The target is a TraR/DksA family transcriptional regulator from Microbacteriaceae: MTTLPTPAPIDVTDDDDELTGFRRQLEEQLREREAFIADLDPRAAPHIDLVAWSSTQSALQVVAQINAALLRIDAGTFGTCSRCAGPIAPARLEIIPYADTCVPCHTDGTS

The starting binder is a nanobody of 113 residues: DVQLQASGGGSVQAGGSLRLSCVASQNVSNFPVMGWYRQVPGSQRERVALIGYLSTYYAGSVEGRFTISRDNAKNSIYLQMNNLKPEDSAVYYCRAFSYEAYWGQGTQVTVSS

In silico complex, binder last:
């Protein structure tokens, strides 16, 4: 009877740890923005409360971007620019984890 | 221009279950938040449940009995209603959150004691 294999100490690559961190950050931001949208729901019409409506529209856009970033983590393309296929700078992802373009491609006015 | 088609209503005795469906004319992933509302004649529509990409929200009166879900492959959201009570009788509407509020046609739920 073989014993259960002792898993090697987690040989977690740095990439796996970083992706777990980014996923957690994205999910936290998603929960916060979805809660914000739910809280504003009764007021969010342009003829009732333009600020609440605009805030809801902005939050809906970001929620979609966050979801797309989570899908990129699942697909293994997180951190790769959608325009040039080069890396997105880590400093950019630390501030905007749902960014899908590198700074040069973003500032090129096409992203 | 979004069309929402709600279905699955009907009559059921107290304690029973029903499952409402809402099919969207566009990919439901285009609507980060969708939900179910209900209306009893003479009252305003009340929120029953909302679903985002990650989070769900329920009215206190239905929490634990109702479950909202989303199926992107079928462009649908659902409301599973268990342990139904006469107080749950209403016309149920689905809603999609976007630039304008999109509402489906209602589906009647009637719960007999």
């Amino acid at each position: 009877m073989t014993t259960l294999p002792t898993p090697a100490p987690i040989d977690v690559t740095d990439d796996d740890d970083e992706l777990t961190g980014f996923r957690r950050q994205l999910e936290e931001q998603l929960r916060e923005r979805e809660a914000f949208i739910a809280d504003l729901d009764p007021r969010a019409a342009p003829h009732i409360d333009l600020v609440a409506w605009s805030s809801t529209q902005s939050a809906l856009q970001v929620v979609a971007q966050i979801n797309a970033a989570l899908l990129r983590i699942d697909a293994g393309t997180f951190g790769t620019c959608s325009r040039c296929a080069g890396p997105i700078a880590p400093a950019r992802l630390e501030i905007i984890p749902y960014a899908d373009t590198c700074v040069p491609c973003h500032t090129d006015g096409t992203s | 221009d979004v069309q929402l088609q709600a279905s699955g209503g009907g009559s059921v005795q107290a304690g029973g279950s029903l499952r409402l469906s809402c099919v969207a004319s566009q990919n439901v992933s285009n609507f980060p938040v969708m939900g179910w509302y209900r209306q009893v004649p003479g009252s305003q529509r009340e929120r029953v449940a909302l679903i985002g990409y990650l989070s769900t929200y329920y009215a206190g009166s239905v929490e634990g009995r109702f479950t909202i879900s989303r199926d992107n492959a079928k462009n649908s959201i659902y409301l599973q209603m268990n342990n139904l009570k006469p107080e749950d009788s209403a016309v149920y509407y689905c809603r999609a959150f976007s630039y304008e509020a999109y509402w489906g046609q209602g589906t009647q739920v009637t719960v007999s004691s």

The site is mostly helical. The target offers a hydrophobic surface made of Leu30, Ile37, Ala38, Leu60 and Val63, alongside the acidic Glu34 and Asp41. The nanobody's CDR2 loop hydrogen bonds to Glu34, its Arg47 and Arg95 form salt bridges with Asp41, and all three CDR loops share the hydrophobic surface. Numbering is sequential along each chain and follows no antibody scheme.

All structures and binding outcomes here are computational estimates, and none has been measured. Each step makes substitutions in the working design, meaning the best one so far.

The first step pairs P32L with Y99L, and predicted binding is sharply reduced. Binder Pro32 in CDR1 originally rests against target Leu60 and Val63, while Tyr99 in CDR3 only grazes target Trp53 and Gln57. The variant cannot be placed reliably, so there are no new contacts to explain the loss.

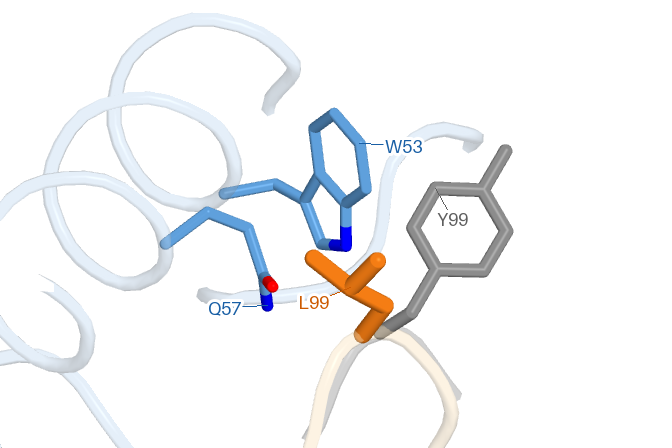
Y99L is overlaid on the earlier pose, with the old side chain in gray, the new one in orange, and target Trp53 and Gln57 in blue. Each close-up shows one of several predicted models, with close polar atoms joined by dashes; some don't hold up in repeat predictions, and the text doesn't count them.

With P32L and S98T, computed binding again goes far down. Binder Ser98 hydrogen bonds to target Gln57 through its backbone, which threonine could in principle also do, but no trustworthy pose emerges. Leu32, shared with the previous step, is a plausible suspect in this sequence context.

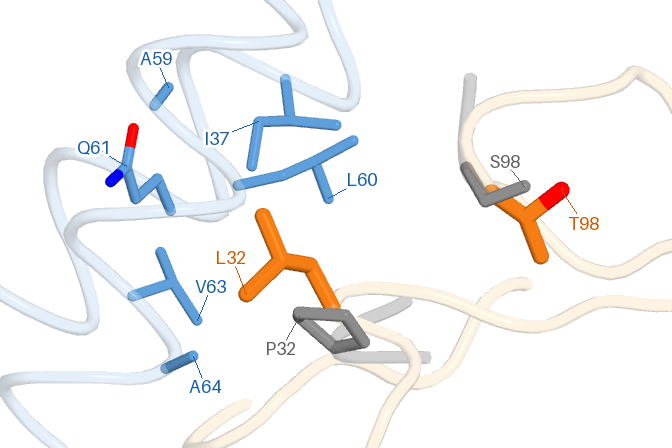
P32L and S98T are overlaid on the earlier pose near target Leu60, Gln61, Val63 and Ala64.

G52S with Y57N, both in CDR2, is far inferior by the score. Binder Gly52 just reaches target Glu34, and the ring of binder Tyr57 covers target Glu34, Ala35 and Ala38. Asparagine probably cannot replace that broad surface, though the variant's placement is uncertain.

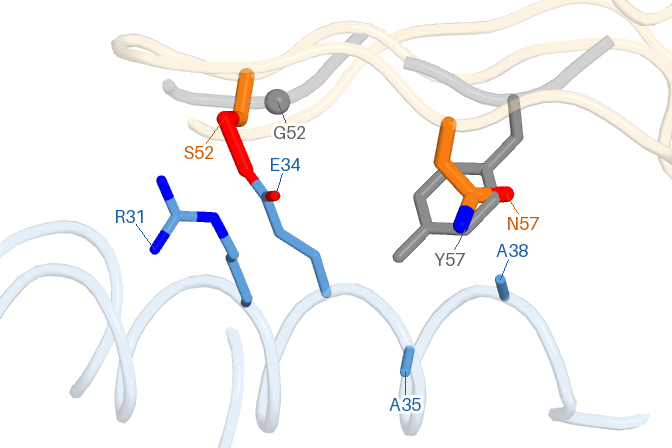
Y57N and G52S appear with target Arg31, Glu34, Ala35 and Ala38.

Next come L54Y and Y99E, which greatly reduce predicted binding. Binder Leu54 nestles among target Glu27, Leu30 and Arg31. Tyrosine may be too bulky there, and glutamate at 99 adds negative charge facing an acidic target, but without a dependable pose both ideas remain guesses.

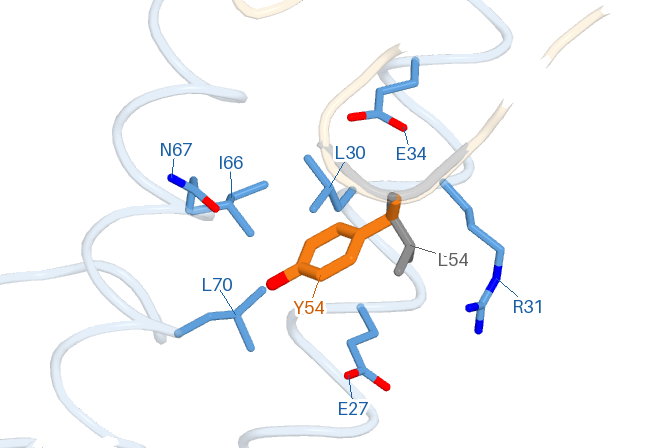
L54Y is set on the earlier pose beside target Glu27, Leu30 and Arg31.

P32V and F97Y send computed binding steeply down. Binder Phe97, in CDR3, lies against target Asp41 and Leu60, and tyrosine adds a hydroxyl that would need both room and a hydrogen bond partner. Valine at 32 stays hydrophobic but gives up proline's constraint on the backbone. Either change could be responsible, and the model offers no clear arrangement to inspect.

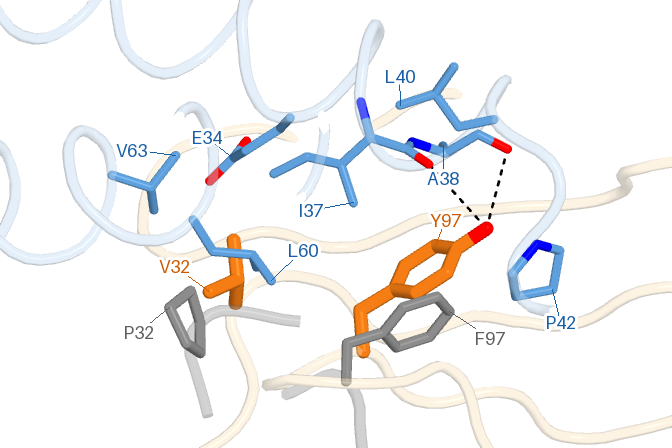
P32V and F97Y are shown with target Ile37, Ala38, Leu60 and Val63.

L54M and Y99A leave predicted binding essentially unchanged. Methionine, flexible and hydrophobic, keeps leucine's packing and the backbone hydrogen bond to target Glu34. Binder Ala99 still brushes target Gln57, and binder Arg47 picks up contact with target Pro42. The ring at position 99 therefore seems to contribute little. The starting sequence remains the working design.

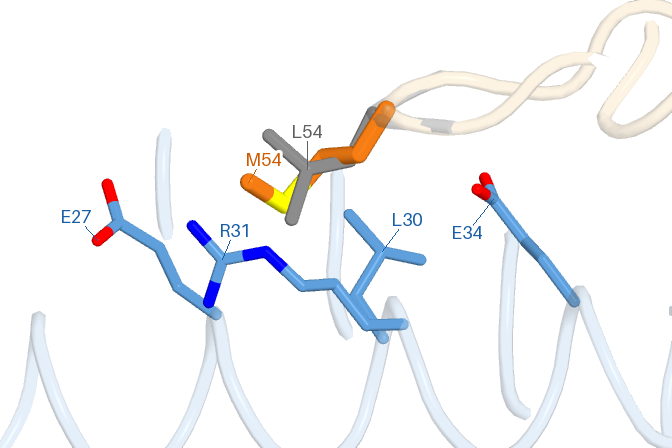
L54M is drawn among target Glu27, Leu30, Arg31 and Glu34.

Combining P32W with Y53L gives a design that is much inferior by the score. Binder Tyr53, in CDR2, spans target Leu30, Val63 and Asn67, sharing Val63 with binder Pro32. The step thus reshapes one patch from both sides, with a much larger side chain at 32 and a smaller one at 53. Tryptophan may simply not fit, although the predicted complex is too uncertain to show it.

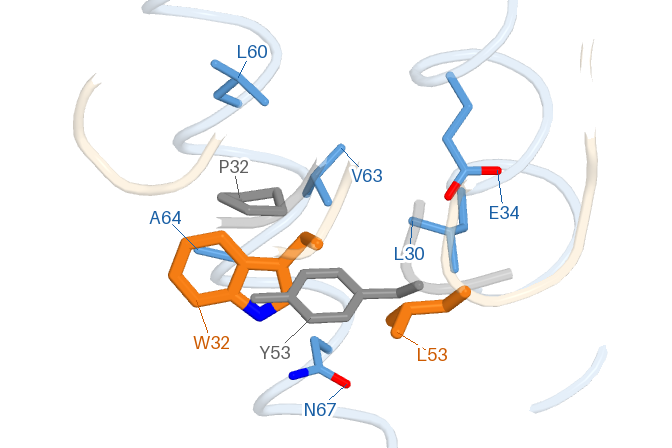
Y53L and P32W appear alongside target Leu30, Leu60, Val63 and Asn67.

With Y57F and Y99L, predicted binding is improved. Binder Phe57 loses the hydrogen bond that tyrosine made to the backbone of target Ala35, but its ring still covers Glu34, Ala35 and Ala38. That suggests the ring matters more than the hydroxyl. Binder Leu99 now makes a backbone hydrogen bond to target Gln57, which tyrosine only grazed.

The gain cannot be assigned to either substitution alone, and both enter the working design. Since Y99L is acceptable here, suspicion for the first step's loss falls more heavily on P32L.

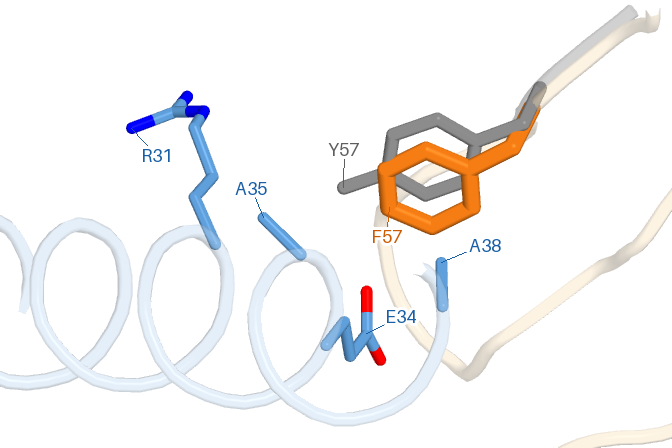
Y57F is shown next to target Arg31, Glu34, Ala35 and Ala38.

On this new background, G52D and F97V make computed binding go down by a wide margin. Aspartate at binder position 52 would put a negative charge close to target Glu34, and valine at 97 has much less reach toward target Asp41 and Leu60 than phenylalanine. Both are reasonable explanations, but the variant has no settled position on the target to check them against.

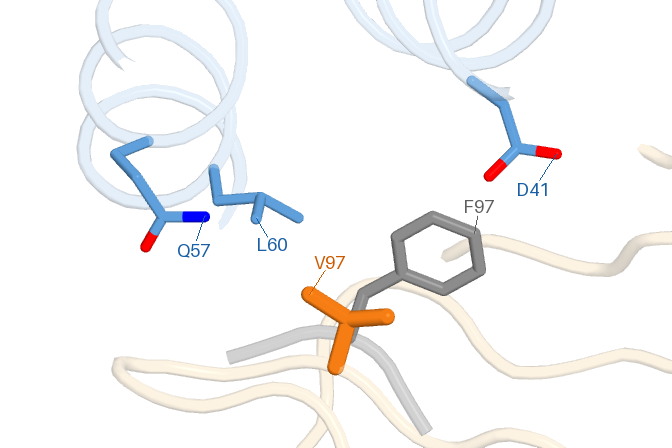
F97V is superimposed on the earlier pose with target Asp41, Gln57 and Leu60.

The next step, G52L with S55V, heavily reduces predicted binding. Binder Ser55 holds target Glu34 through both its backbone and its hydroxyl, and valine cannot make the side-chain bond. Leucine at 52 adds bulk beside the same glutamate, where glycine takes up almost no room. No reliable complex results, so crowding and a lost hydrogen bond are only inferences.

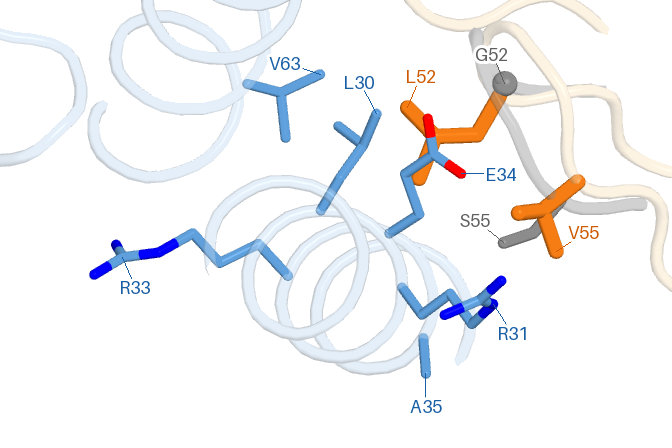
S55V and G52L are laid over the earlier pose near target Leu30, Arg31, Glu34 and Ala35.

Y53Q together with F57N proves far inferior by the score. Two binder rings become polar amides, one facing target Leu30 and Val63 and the other facing target Ala35 and Ala38. The new contacts cannot be trusted, but this is the second large loss involving Asn57, which fits a need for a broad nonpolar side chain there.

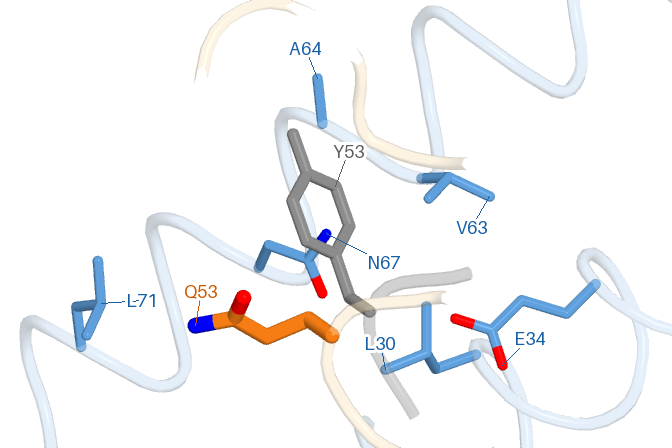
Y53Q is pictured with target Leu30, Glu34, Val63 and Asn67.

After Y53L and S55H, computed binding drops a long way. Leucine at 53 keeps hydrophobic character but changes shape, while histidine replaces the small binder Ser55 with a ring right beside target Glu34. Disturbing the hydrogen bonds to that glutamate is a possible cause, though the binder's placement is again unresolved.

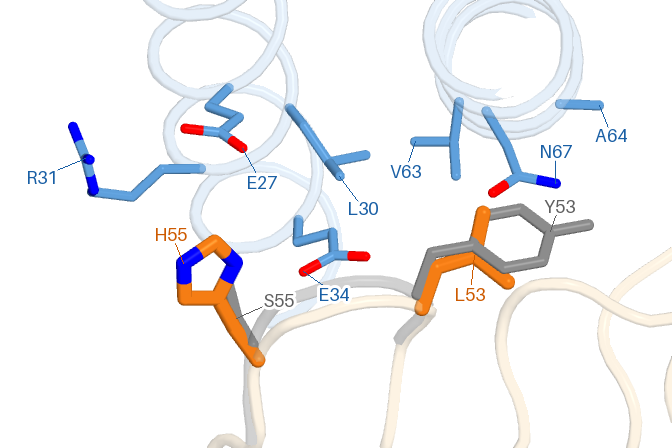
Y53L and S55H are displayed with target Leu30, Arg31, Glu34, Val63 and Asn67.

G52D returns with L54R, and predicted binding is greatly reduced. Arginine at binder position 54 might pair with target Glu27, but it would also sit near the positive Arg31 and the nonpolar Leu30. There is no credible pose to tell which matters. Serine, leucine and aspartate at binder position 52 have now all accompanied large losses, always with a second substitution.

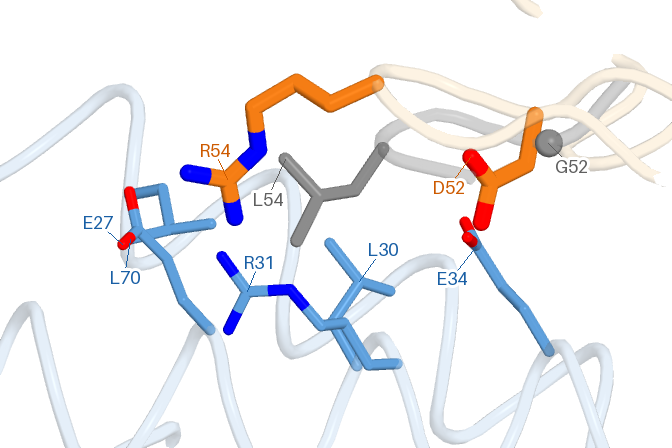
L54R and G52D are placed on the earlier pose by target Glu27, Leu30, Arg31 and Glu34.

With V33F and Y53T, computed binding goes up. In CDR1, binder Phe33 keeps valine's contacts with target Ile37 and Leu60 and extends to Glu34. Binder Thr53 gives up tyrosine's contact with target Val63, but it still touches Leu30, keeps the backbone bond to Glu34 and adds a hydrogen bond to Asn67. Elsewhere, binder Leu99 settles against target Gln57 and Gln61, while binder Pro32 loses touch with target Leu60.

One side chain grows as another shrinks, so the two may complement each other, though their separate effects are unknown. Both are carried into the working design.

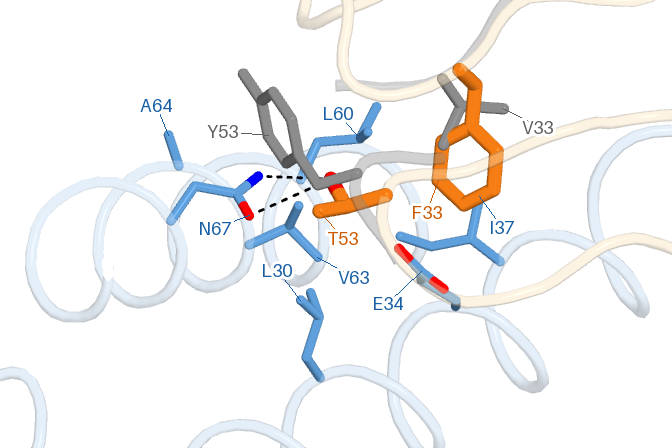
Y53T and V33F are seen with target Leu30, Glu34, Ile37, Leu60, Val63 and Asn67.

P32L paired with A101S is superior by the score. Binder Pro32 touches only target Val63 at this point, whereas leucine reaches Leu60, Val63 and Ala64, a nonpolar patch well suited to it. Binder Phe97 loses a contact with target Ile37. Position 101 in CDR3 makes no consistent contact as either alanine or serine, so leucine is the likelier source of the gain, although it is not tested alone. The working design takes both substitutions.

The same P32L was part of two large losses on the starting sequence. Perhaps replacing binder Tyr53 with threonine has freed space around target Val63, but other positions differ too, so this remains an inference.

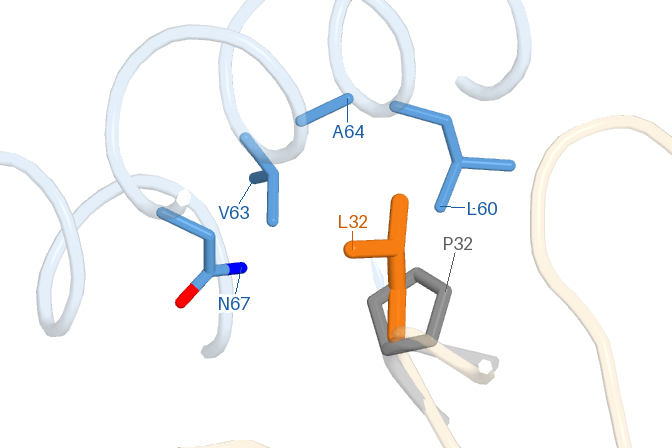
P32L is shown facing target Leu60, Val63, Ala64 and Asn67.

L32F and F57G reduce predicted binding severely. Binder Phe32 touches the same target residues as leucine, but Gly57 loses the ring's hold on target Glu34, Ala35 and Ala38. The hydrogen bonds from binder Thr53 to target Asn67 and from binder Leu99 to target Gln57 also disappear, as does the packing of binder Ser55 against target Glu34, although Leu99 gains contact with target Leu60. The missing ring at 57 is the most evident explanation, but extra bulk at 32 may contribute. Neither substitution is kept.

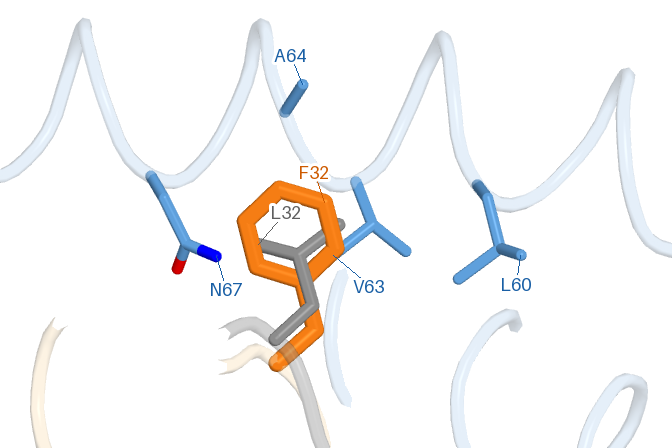
L32F is drawn with target Leu60, Val63, Ala64 and Asn67.

The best design overall carries P32L, V33F, Y53T, Y57F, Y99L and A101S. Its predicted binding is greatly improved over the start, and its interface is modelled with confidence.

Its sequence is: DVQLQASGGGSVQAGGSLRLSCVASQNVSNFLFMGWYRQVPGSQRERVALIGTLSTFYAGSVEGRFTISRDNAKNSIYLQMNNLKPEDSAVYYCRAFSLESYWGQGTQVTVSS

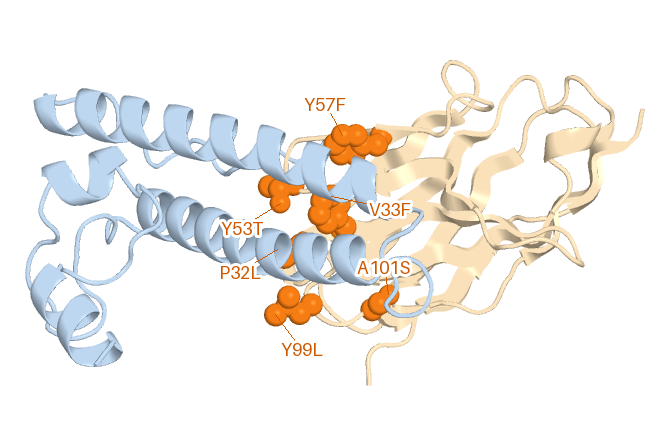
The whole final complex is shown with the target in pale blue, the binder in pale orange, and the side chains that differ from the start as orange spheres.

For this target, the predictions favor a binder that covers the nonpolar helical surface while supplying partners for Glu34 and Asp41. Binder Leu32, Phe33 and Phe97 gather around target Leu60, with Leu32 also covering Val63 and Ala64 and Phe33 reaching Ile37. Leucine at 32 is favored only in the design that already has Phe33 and the small Thr53, which hydrogen bonds to target Asn67, so these are best treated as a set. Binder position 57 appears to need an aromatic ring over target Ala35 and Ala38, with the hydroxyl optional. Position 54 accepts leucine or methionine, and leucine at 99 fits against target Gln57 and Gln61.

On the polar side, the backbone of binder residues 53 to 55 and the Ser55 hydroxyl hold target Glu34. Binder Tyr37, Arg47 and Arg95 engage target Asp41, though no step tests them. The predictions argue against replacing binder Gly52, Ser55 or Phe97, putting tyrosine or arginine at 54, or removing the ring at 57, with the caution that each of those changes is seen only alongside another substitution.